# Fitting a nanobody to WbuC

The target is WbuC, a protein from Enterobacteriaceae; the chain used here may be just one domain of it.

Target sequence: MKVSFVSQDDFENLIQEAFASVRLRSHLLLHESPNDAVQRIMIGLVKGTYIPPHFHEFQHQWEHFHVFQGEVELMLFDSNGCLNKKVILGGQSKNIIAQISPLTPHTLVCRSPTAVIMEIKEGPFDEKCAKVIPSWSYSEDYSILSRDRIIAMMGQLSIGDRFSL

The binder is a nanobody with three variable loops, CDR1 to CDR3, numbered sequentially along the chain rather than by an antibody scheme.

Starting binder sequence: EVQLVESGGGLVQAGGSLRLFCAASGFTSSGSRAAWLRQAPGKRREWVALITSDEDDSYADSVKDRFTISRDNAKNTVSLQMNSLKPEDTAIYFCARSLEDGRLLWGQGTQVTVSS

A model of the two together, with the target as the first chain:
């Protein structure tokens, strides 16, 4: 049986990779195969990364987020794209872990300069059915300028506001 | 050649202020991200401030409300205003920039020493 470790050096590498990436985030997979029953993903985030609001359509596709460093904001939306809840995770906040049911549109926003989180979800992973981007969400294919405008808009949303530029 | 050079470090008494500068050459500052990091002896690097290409700034809890990151595109510089300094702010401070082409640049660091 093989033992593997994740250290503070791995967190530093994740953050450096995220800072250098176009998408301002990076991933370290702790599972060996998409077929693993439990998918475990370390994620480095840099302020300005844009994760499109999305949901998972199948009943077994819960998600678990655990904040190891920094501070992120979890945003939950209704099916029409109106913000119905936002919660700070990590940092000075009382909440460190969030678990999200399937069919729940959500995203994470990096609030600190950098963050390190872990995502845990039930496998197997199938890229064709992994997640759904609602029609009111914006794709990540926008230019860097458009991405920064979307992130600025997200910072201004209040409960009840529609996710819209 | 693209280079980052930090300046403005030095010795200051607790409660004092310093302003660090990070000068860049060989690229435009628009469309890039900038950050300040620090490393105290025997400790891990800490990302203390970051400013996006859209001028959205953020700070580590340890320096929030005391430090301000800013950018001067005319001078192609990024600065860190450090107020109400404490002995625990003593560290080597590094500037980092990420370029639009994906290159990651680091400065060599500038020493800040806060005496009690």
């Amino acid at each position: 049986m093989k033992v593997s470790f994740v250290s503070q050096d791995d967190f530093e590498n994740l953050i450096q990779e995220a800072f250098a990436s176009v998408r301002l985030r990076s991933h370290l997979l702790l599972h060996e195969s998409p077929n693993d029953a439990v998918q475990r993903i370390m994620i480095g985030l840099v302020k300005g990364t844009y994760i499109p609001p999305h949901f998972h359509e199948f009943q077994h596709q819960w998600e678990h987020f655990h904040v190891f460093q920094g501070e992120v904001e979890l945003m939950l939306f209704d099916s029409n794209g109106c913000l119905n809840k936002k919660v700070i995770l990590g940092g000075q906040s009382k909440n460190i872990i969030a678990q999200i049911s399937p069919l729940t549109p959500h995203t994470l926003v990096c609030r600190s300069p950098t963050a390190v989180i872990m995502e845990i979800k039930e496998g197997p992973f199938d890229e064709k059915c992994a997640k759904v981007i609602p029609s009111w969400s914006y794709s990540e294919d926008y230019s860097i300028l458009s991405r920064d405008r979307i992130i600025a808009m997200m910072g201004q949303l209040s409960i009840g506001d529609r996710f819209s530029l | 050649e693209v280079q980052l050079v930090e300046s403005g470090g030095g010795l200051v008494q607790a409660g004092g202020s310093l302003r660090l500068f990070c000068a860049a050459s060989g690229f435009t500052s628009s469309g890039s991200r900038a950050a300040w990091l620090r490393q105290a002896p025997g400790k891990r690097r800490e990302w203390v401030a970051l400013i996006t290409s859209d001028e959205d700034d953020s700070y580590a809890d340890s320096v929030k409300d005391r430090f301000t990151i800013s950018r001067d595109n005319a001078k192609n510089t990024v600065s860190l205003q450090m107020n109400s300094l404490k002995p625990e702010d003593t560290a080597i401070y590094f500037c980092a920039r990420s370029l639009e082409d994906g290159r990651l640049l680091w400065g060599q660091g500038t020493q800040v020493t806060v005496s009690s």

The site on WbuC spans a helix running from Gln8 to Ala20, loops carrying Leu24, Lys47 and Pro113, and another helix bearing Asp148 and Ile151. All structures are computer models, and the effects on binding are predicted from them rather than measured. Each round edits the best design so far and is compared with it.

## The CDR2 and CDR3 contacts

Round 1 makes T52Y in the binder's CDR2, where Thr52 only grazes the target's Lys47 and Gly48. What does this do to the interaction? Nothing notable; it is predicted to hold, and the starting design stays. Tyr52 rests on the target's Val46 and hydrogen-bonds to the Lys47 backbone, but the binder's Ser98 loses its bond to the Phe19 backbone. Gains and losses may cancel.

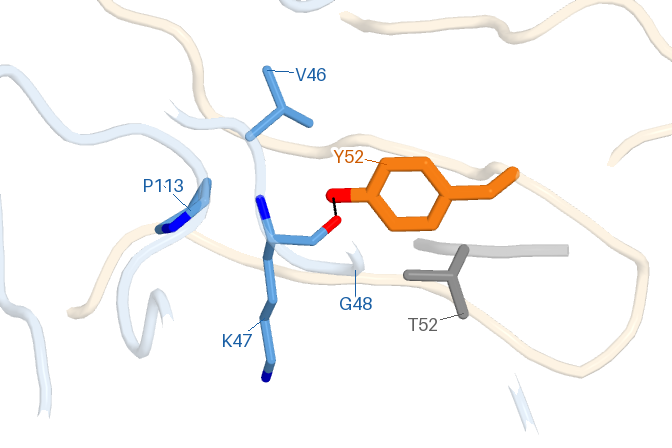
T52Y beside the target's Val46, Lys47, Gly48 and Pro113, with the old side chain gray, the new one orange and target residues blue. Each close-up shows one of several predicted models, with close polar atoms joined by dashes; the text counts only contacts that most of the models share.

Round 2 makes S98K in CDR3. Ser98 lies against the target's Phe19 and hydrogen-bonds to its backbone. How should the variant rank? Above the starting design in predicted binding, so S98K is kept. Lys98 bonds to the backbone of Phe19, Ala20 and Ser21 and packs against Phe19 and Leu24. Its long chain probably covers these nonpolar groups while delivering an amine to the carbonyls exposed at the helix end.

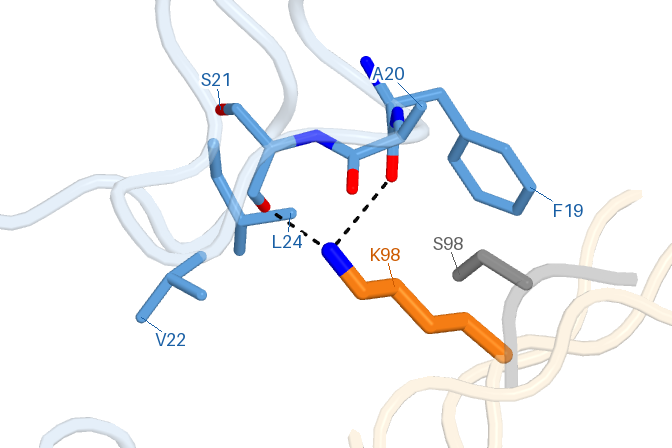
S98K with the target's Phe19, Ala20, Ser21 and Leu24.

Round 3 makes T52L, with Thr52 now just brushing the target's Lys47 and Asp148. Does it do anything to binding? Not really; it is predicted to be neutral and is set aside. The binder shifts, and its Arg33 trades an Asp148 salt bridge and a Lys47 backbone bond for bonds to the Phe19 and Ser21 backbone. Leu52 only skims the target's Leu24, Lys47 and Gly48, probably burying too little to matter.

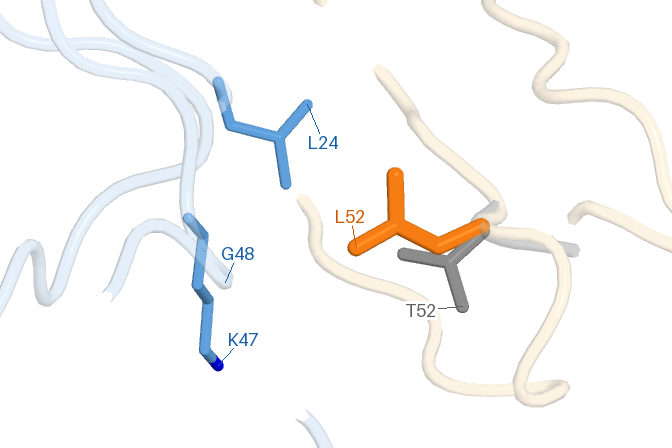
T52L near the target's Leu24, Lys47 and Gly48, with the old binder laid onto the new pose.

Round 4 makes D56L in CDR2, where Asp56 lies against the target's Lys47 and forms a salt bridge with it. How would binding shift? It would probably strengthen, and D56L joins S98K. Leu56 settles on the target's Asp148 and Ile151. The binder's Arg33 rearranges as it did in round 3 without benefit, so the new hold on the helix is the likelier explanation, apparently outweighing the salt bridge in this design.

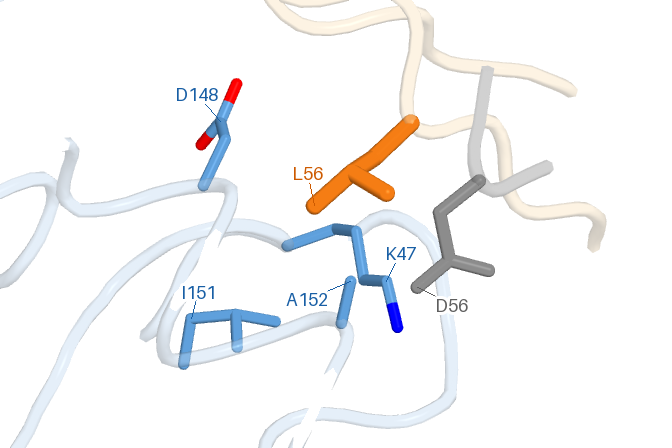
D56L among the target's Lys47, Asp148, Ile151 and Ala152.

## Around the target's Phe19

Round 5 makes K98I. In the best design so far, Lys98 contacts the target's Phe19 and Ala20 and bonds to the Ala20 backbone. Would the edit hurt or help how the binder sticks? It is predicted to hurt badly, and Lys98 stays. No reliable bound arrangement emerges. Isoleucine branches close to the backbone and has no polar tip, so it may crowd the helix end while offering it no hydrogen bond.

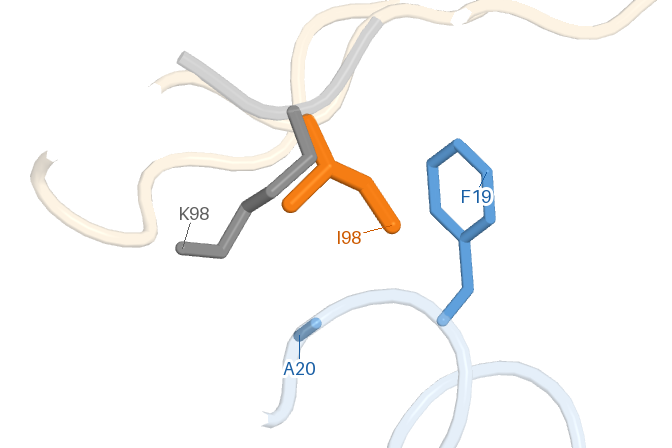
K98I by the target's Phe19 and Ala20, with the variant laid onto the earlier design's pose.

Round 6 combines L56E, K98N and L99M. Leu56 rests on the target's Asp148 and Ile151, Lys98 holds Phe19 and Ala20, and Leu99 in CDR3 has no consistent partner. What do these edits do to the interaction? They are predicted to loosen it greatly and are dropped. Glu56 makes only glancing contacts, Met99 finds no steady partner, and Asn98 touches Phe19 without a backbone bond. That missing bond is a plausible cause, though the edits cannot be separated here.

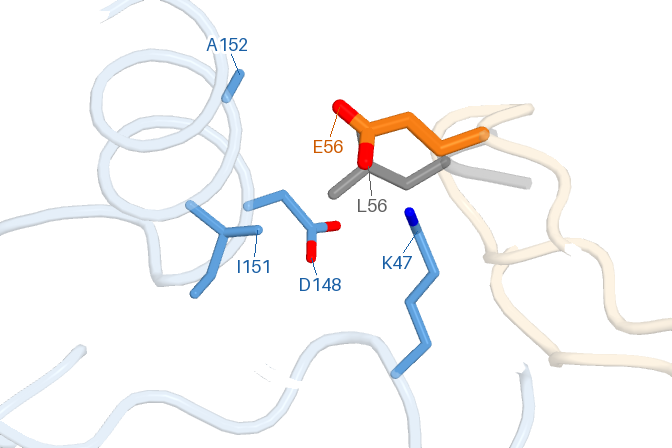
L56E near the target's Lys47, Asp148, Ile151 and Ala152.

Round 7 makes A34Y in CDR1, where Ala34 scarcely reaches the target's Phe19. Where should this variant rank? Far below the best design so far in predicted binding, so Ala34 stays. The model cannot place the binder with confidence. This position usually faces a nanobody's core, and a large ring may distort the surface that meets Phe19.

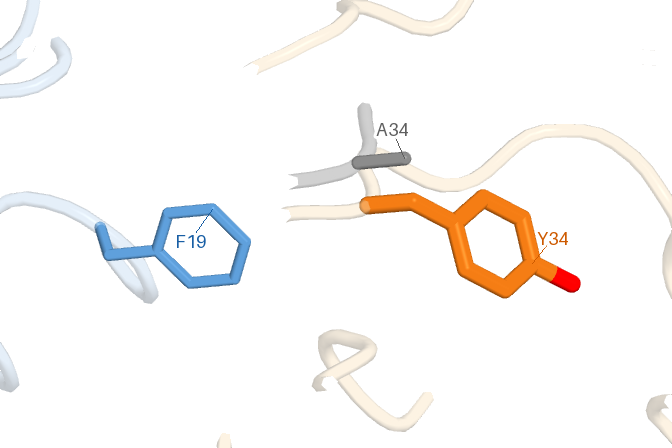
A34Y with the target's Phe19.

Round 8 combines R33I, T52L and L104P. Arg33 in CDR1 bonds to the target's Phe19 and Ser21 backbone, packs on Phe19 and Leu24, and sits near the like-charged Arg147. Thr52 now hydrogen-bonds to Asp148, and Leu104 in CDR3 touches Phe19. Do these edits change binding? Yes, they are predicted to strengthen it, and all three are carried forward.

Ile33 meets the target's Leu24, Leu52 lies on Gly48 and Asp148, and Pro104 covers Phe19 and Ala20. The binder's Ser53 gains hydrogen bonds to Asp148, and Lys98 regains its bond to the Phe19 backbone. Relief of charge repulsion and a stiffer CDR3 could both contribute, but no single edit can be credited.

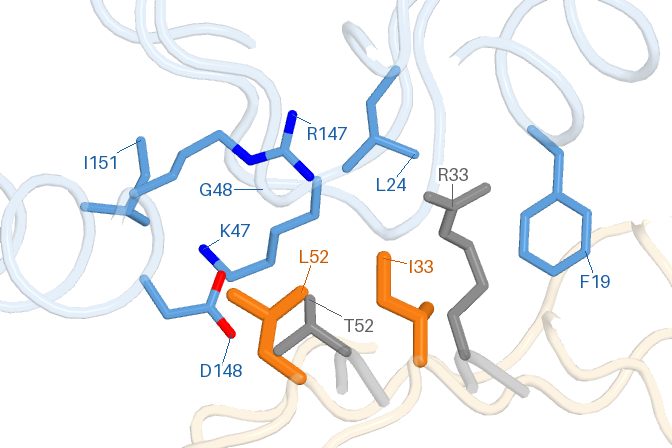
R33I and T52L with the target's Phe19, Leu24, Gly48, Arg147 and Asp148.

Round 9 combines S53N, K98V and G102Y. Ser53 in CDR2 hydrogen-bonds to the target's Asp148, Lys98 bonds to the Phe19 and Ser21 backbone, and Gly102 in CDR3 brushes Ala20. How would binding respond? It would likely weaken sharply, so none is kept. No convincing complex forms in the model. Valine resembles the isoleucine of round 5, making it a suspect, although the other edits may contribute.

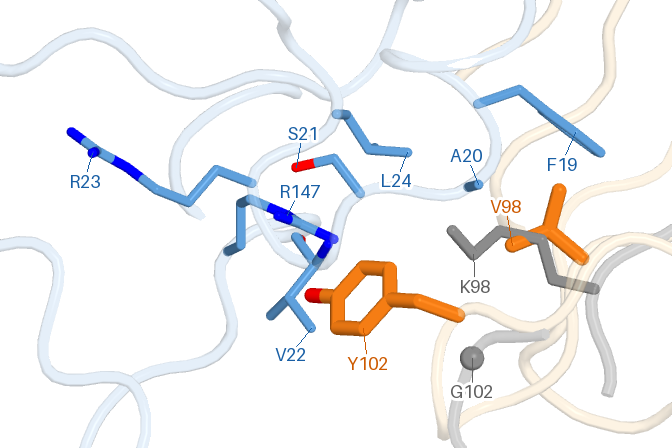
K98V and G102Y near the target's Phe19, Ala20, Ser21 and Leu24, with the variant laid onto the earlier design's pose.

## CDR2 between Asp148 and Pro113

Round 10 makes S53D. Ser53 bonds to the target's Asp148 through both backbone and side chain. Would this hurt or help the binder's grip? Neither; there is likely no real effect, and Ser53 stays. Asp53 loses those bonds and places a negative charge near Asp148. The contacts do not explain why this is tolerated.

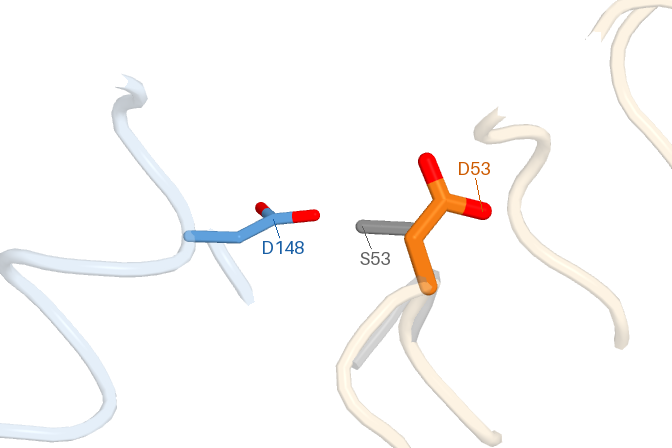
S53D beside the target's Asp148.

Round 11 combines L52I, S58N and K98R. Leu52 rests on the target's Gly48 and Asp148, Ser58 in CDR2 on Lys47, Ser112 and Pro113, and Lys98 on Phe19 and Leu24 alongside its backbone bonds. What happens to the interaction? It is predicted to loosen greatly, and the edits are discarded.

Ile52 moves to the target's Lys47, Asn58 adds a bond to the Arg111 backbone, and the binder's Ser53 lets go of Asp148. Arg98 keeps the Ser21 bond but loses the Phe19 bond and the Leu24 contact, and it approaches the target's positive Arg147. Repulsion and a poorer fit may both count, with the blame unresolved.

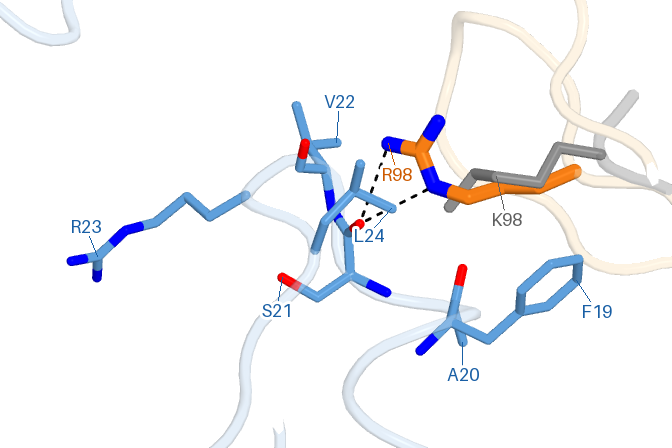
K98R with the target's Phe19, Ala20, Ser21 and Leu24.

Round 12 combines I33Q, L50F and S58Q. Ile33 touches the target's Leu24, Leu50 in CDR2 touches Pro113, and Ser58 lies against Lys47, Ser112 and Pro113. How should this variant rank? Far below the best design so far in predicted binding, so it is dropped. Its position on the target is uncertain. Two enlarged side chains may crowd Pro113, or glutamine may suit Leu24 poorly.

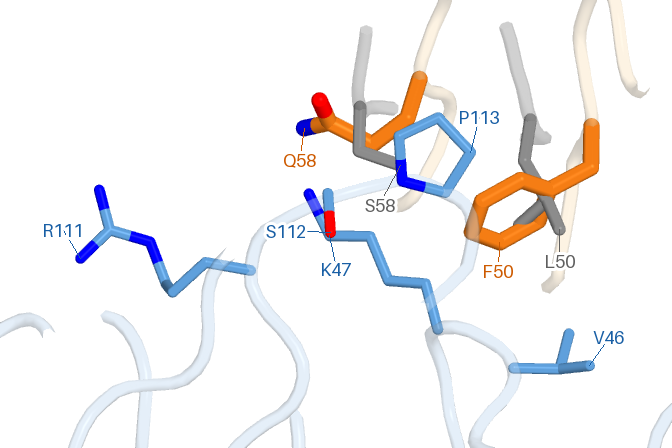
S58Q and L50F near the target's Lys47, Ser112 and Pro113.

Round 13 combines S53N, D54P and Y59N, all in CDR2. Ser53 bonds to the target's Asp148, Asp54 lies against that same residue despite their like charges, and Tyr59 grazes Pro113. Is binding affected? Yes, it is predicted to be much weaker, and the edits are left behind. Asn53 keeps a bond to Asp148, but Pro54 and Asn59 make no lasting contact, and the binder's Ser58 leaves Lys47 and Pro113. Proline may reshape the loop, though its effect is not isolated.

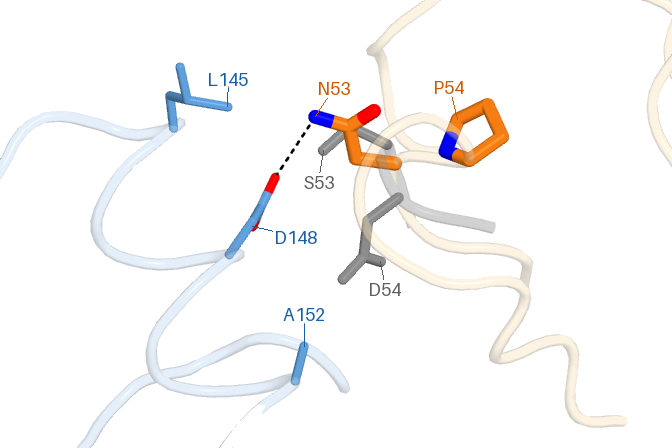
S53N and D54P near the target's Leu145, Asp148 and Ala152.

## The Phe19 and Ile151 helices

Round 14 makes A96Q at the base of CDR3, where Ala96 packs against the target's Phe19. How would binding shift? It would likely weaken severely, so Ala96 remains. The model finds no dependable way to seat the binder. Alanine's methyl group probably leaves room for the Phe19 ring, which a longer, polar glutamine would crowd.

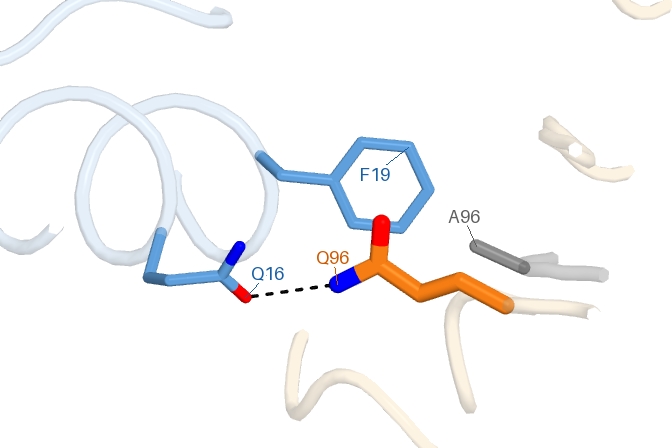
A96Q with the target's Gln16 and Phe19.

Round 15 makes L56E alone, with Leu56 now lying on the target's Ile151 and Ala152. Would it hurt or help how the binder sticks? Likely neither, and Leu56 stays. Glu56 turns to the target's Lys47, packing against it and forming a salt bridge. The longer acid may offset the lost helix contact better than aspartate could, although the binder has also changed since round 4.

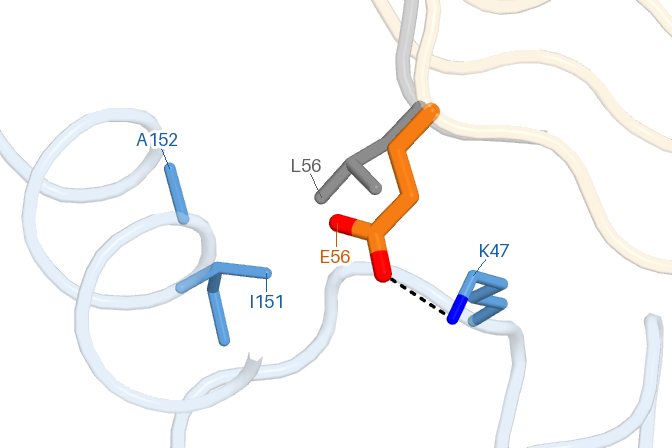
L56E with the target's Lys47, Ile151 and Ala152.

Round 16 makes L56W, replacing the same leucine on the target's Ile151 and Ala152. What does it do to the interaction? Nothing notable is predicted, so Leu56 is retained. Trp56 keeps both contacts and spreads onto Lys47, Val109, Arg111 and Gly155. This edge of the site seems roomy, and covering more of it brings no evident reward.

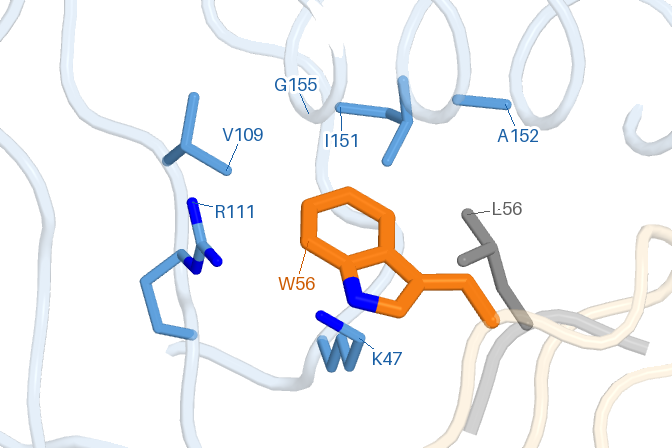
L56W among the target's Lys47, Val109, Arg111, Ile151, Ala152 and Gly155.

Round 17 makes K98V alone. Lys98 bonds to the target's Phe19 and Ser21 backbone and packs against Phe19 and Leu24. Where should the variant rank? Far below the best design so far in predicted binding, so Lys98 stays. No trustworthy bound structure emerges. Like isoleucine, valine is branched and cannot hydrogen-bond through its side chain, and this edit could by itself account for round 9.

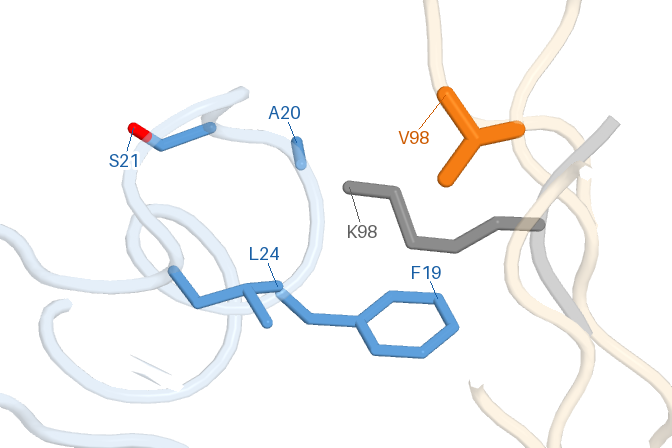
K98V with the target's Phe19, Ala20, Ser21 and Leu24.

## What WbuC asks of a binder

The best design overall comes from round 8 and carries R33I, T52L, D56L, S98K and L104P. It is predicted to bind far better than the starting design, with a confidently modelled interface.

Final binder sequence: EVQLVESGGGLVQAGGSLRLFCAASGFTSSGSIAAWLRQAPGKRREWVALILSDELDSYADSVKDRFTISRDNAKNTVSLQMNSLKPEDTAIYFCARKLEDGRPLWGQGTQVTVSS

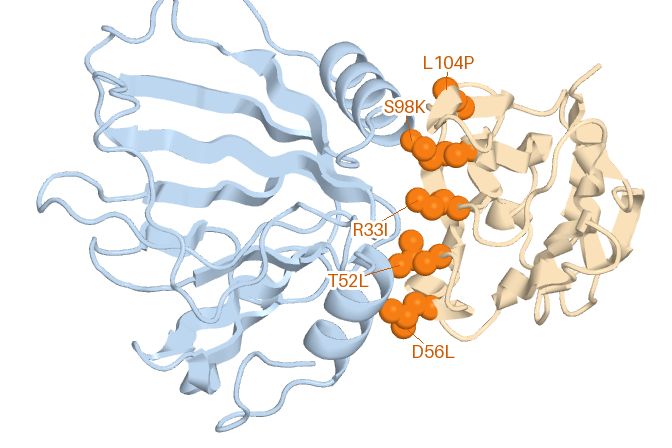
The whole final complex, with the target pale blue, the binder pale orange and side chains that differ from the start as orange spheres.

The predictions favor enclosing the target's Phe19 with the binder's Trp47, Ala96, Lys98, Pro104 and Trp106. Position 98 does best with lysine, whose long, unbranched chain and polar tip can reach the backbone at the helix end. Nearby, the binder's Ile33 covers Leu24, while its framework Arg44 forms salt bridges with Asp9 and Glu12.

In CDR2, the favored design sets Leu50 and a small Ser58 against the target's Pro113, Leu52 against Gly48 and Asp148, and Leu56 against Ile151 and Ala152. Position 56 also accepts glutamate or tryptophan, and position 53 accepts aspartate in place of serine, without predicted gain.

The clearest things to avoid, according to the models, are isoleucine or valine at binder position 98 and bulky replacements for Ala34 or Ala96. Larger residues at 50 and 58, proline at 54, and asparagine or arginine at 98 also warrant caution, though they fare poorly only in combinations that leave their own effects uncertain.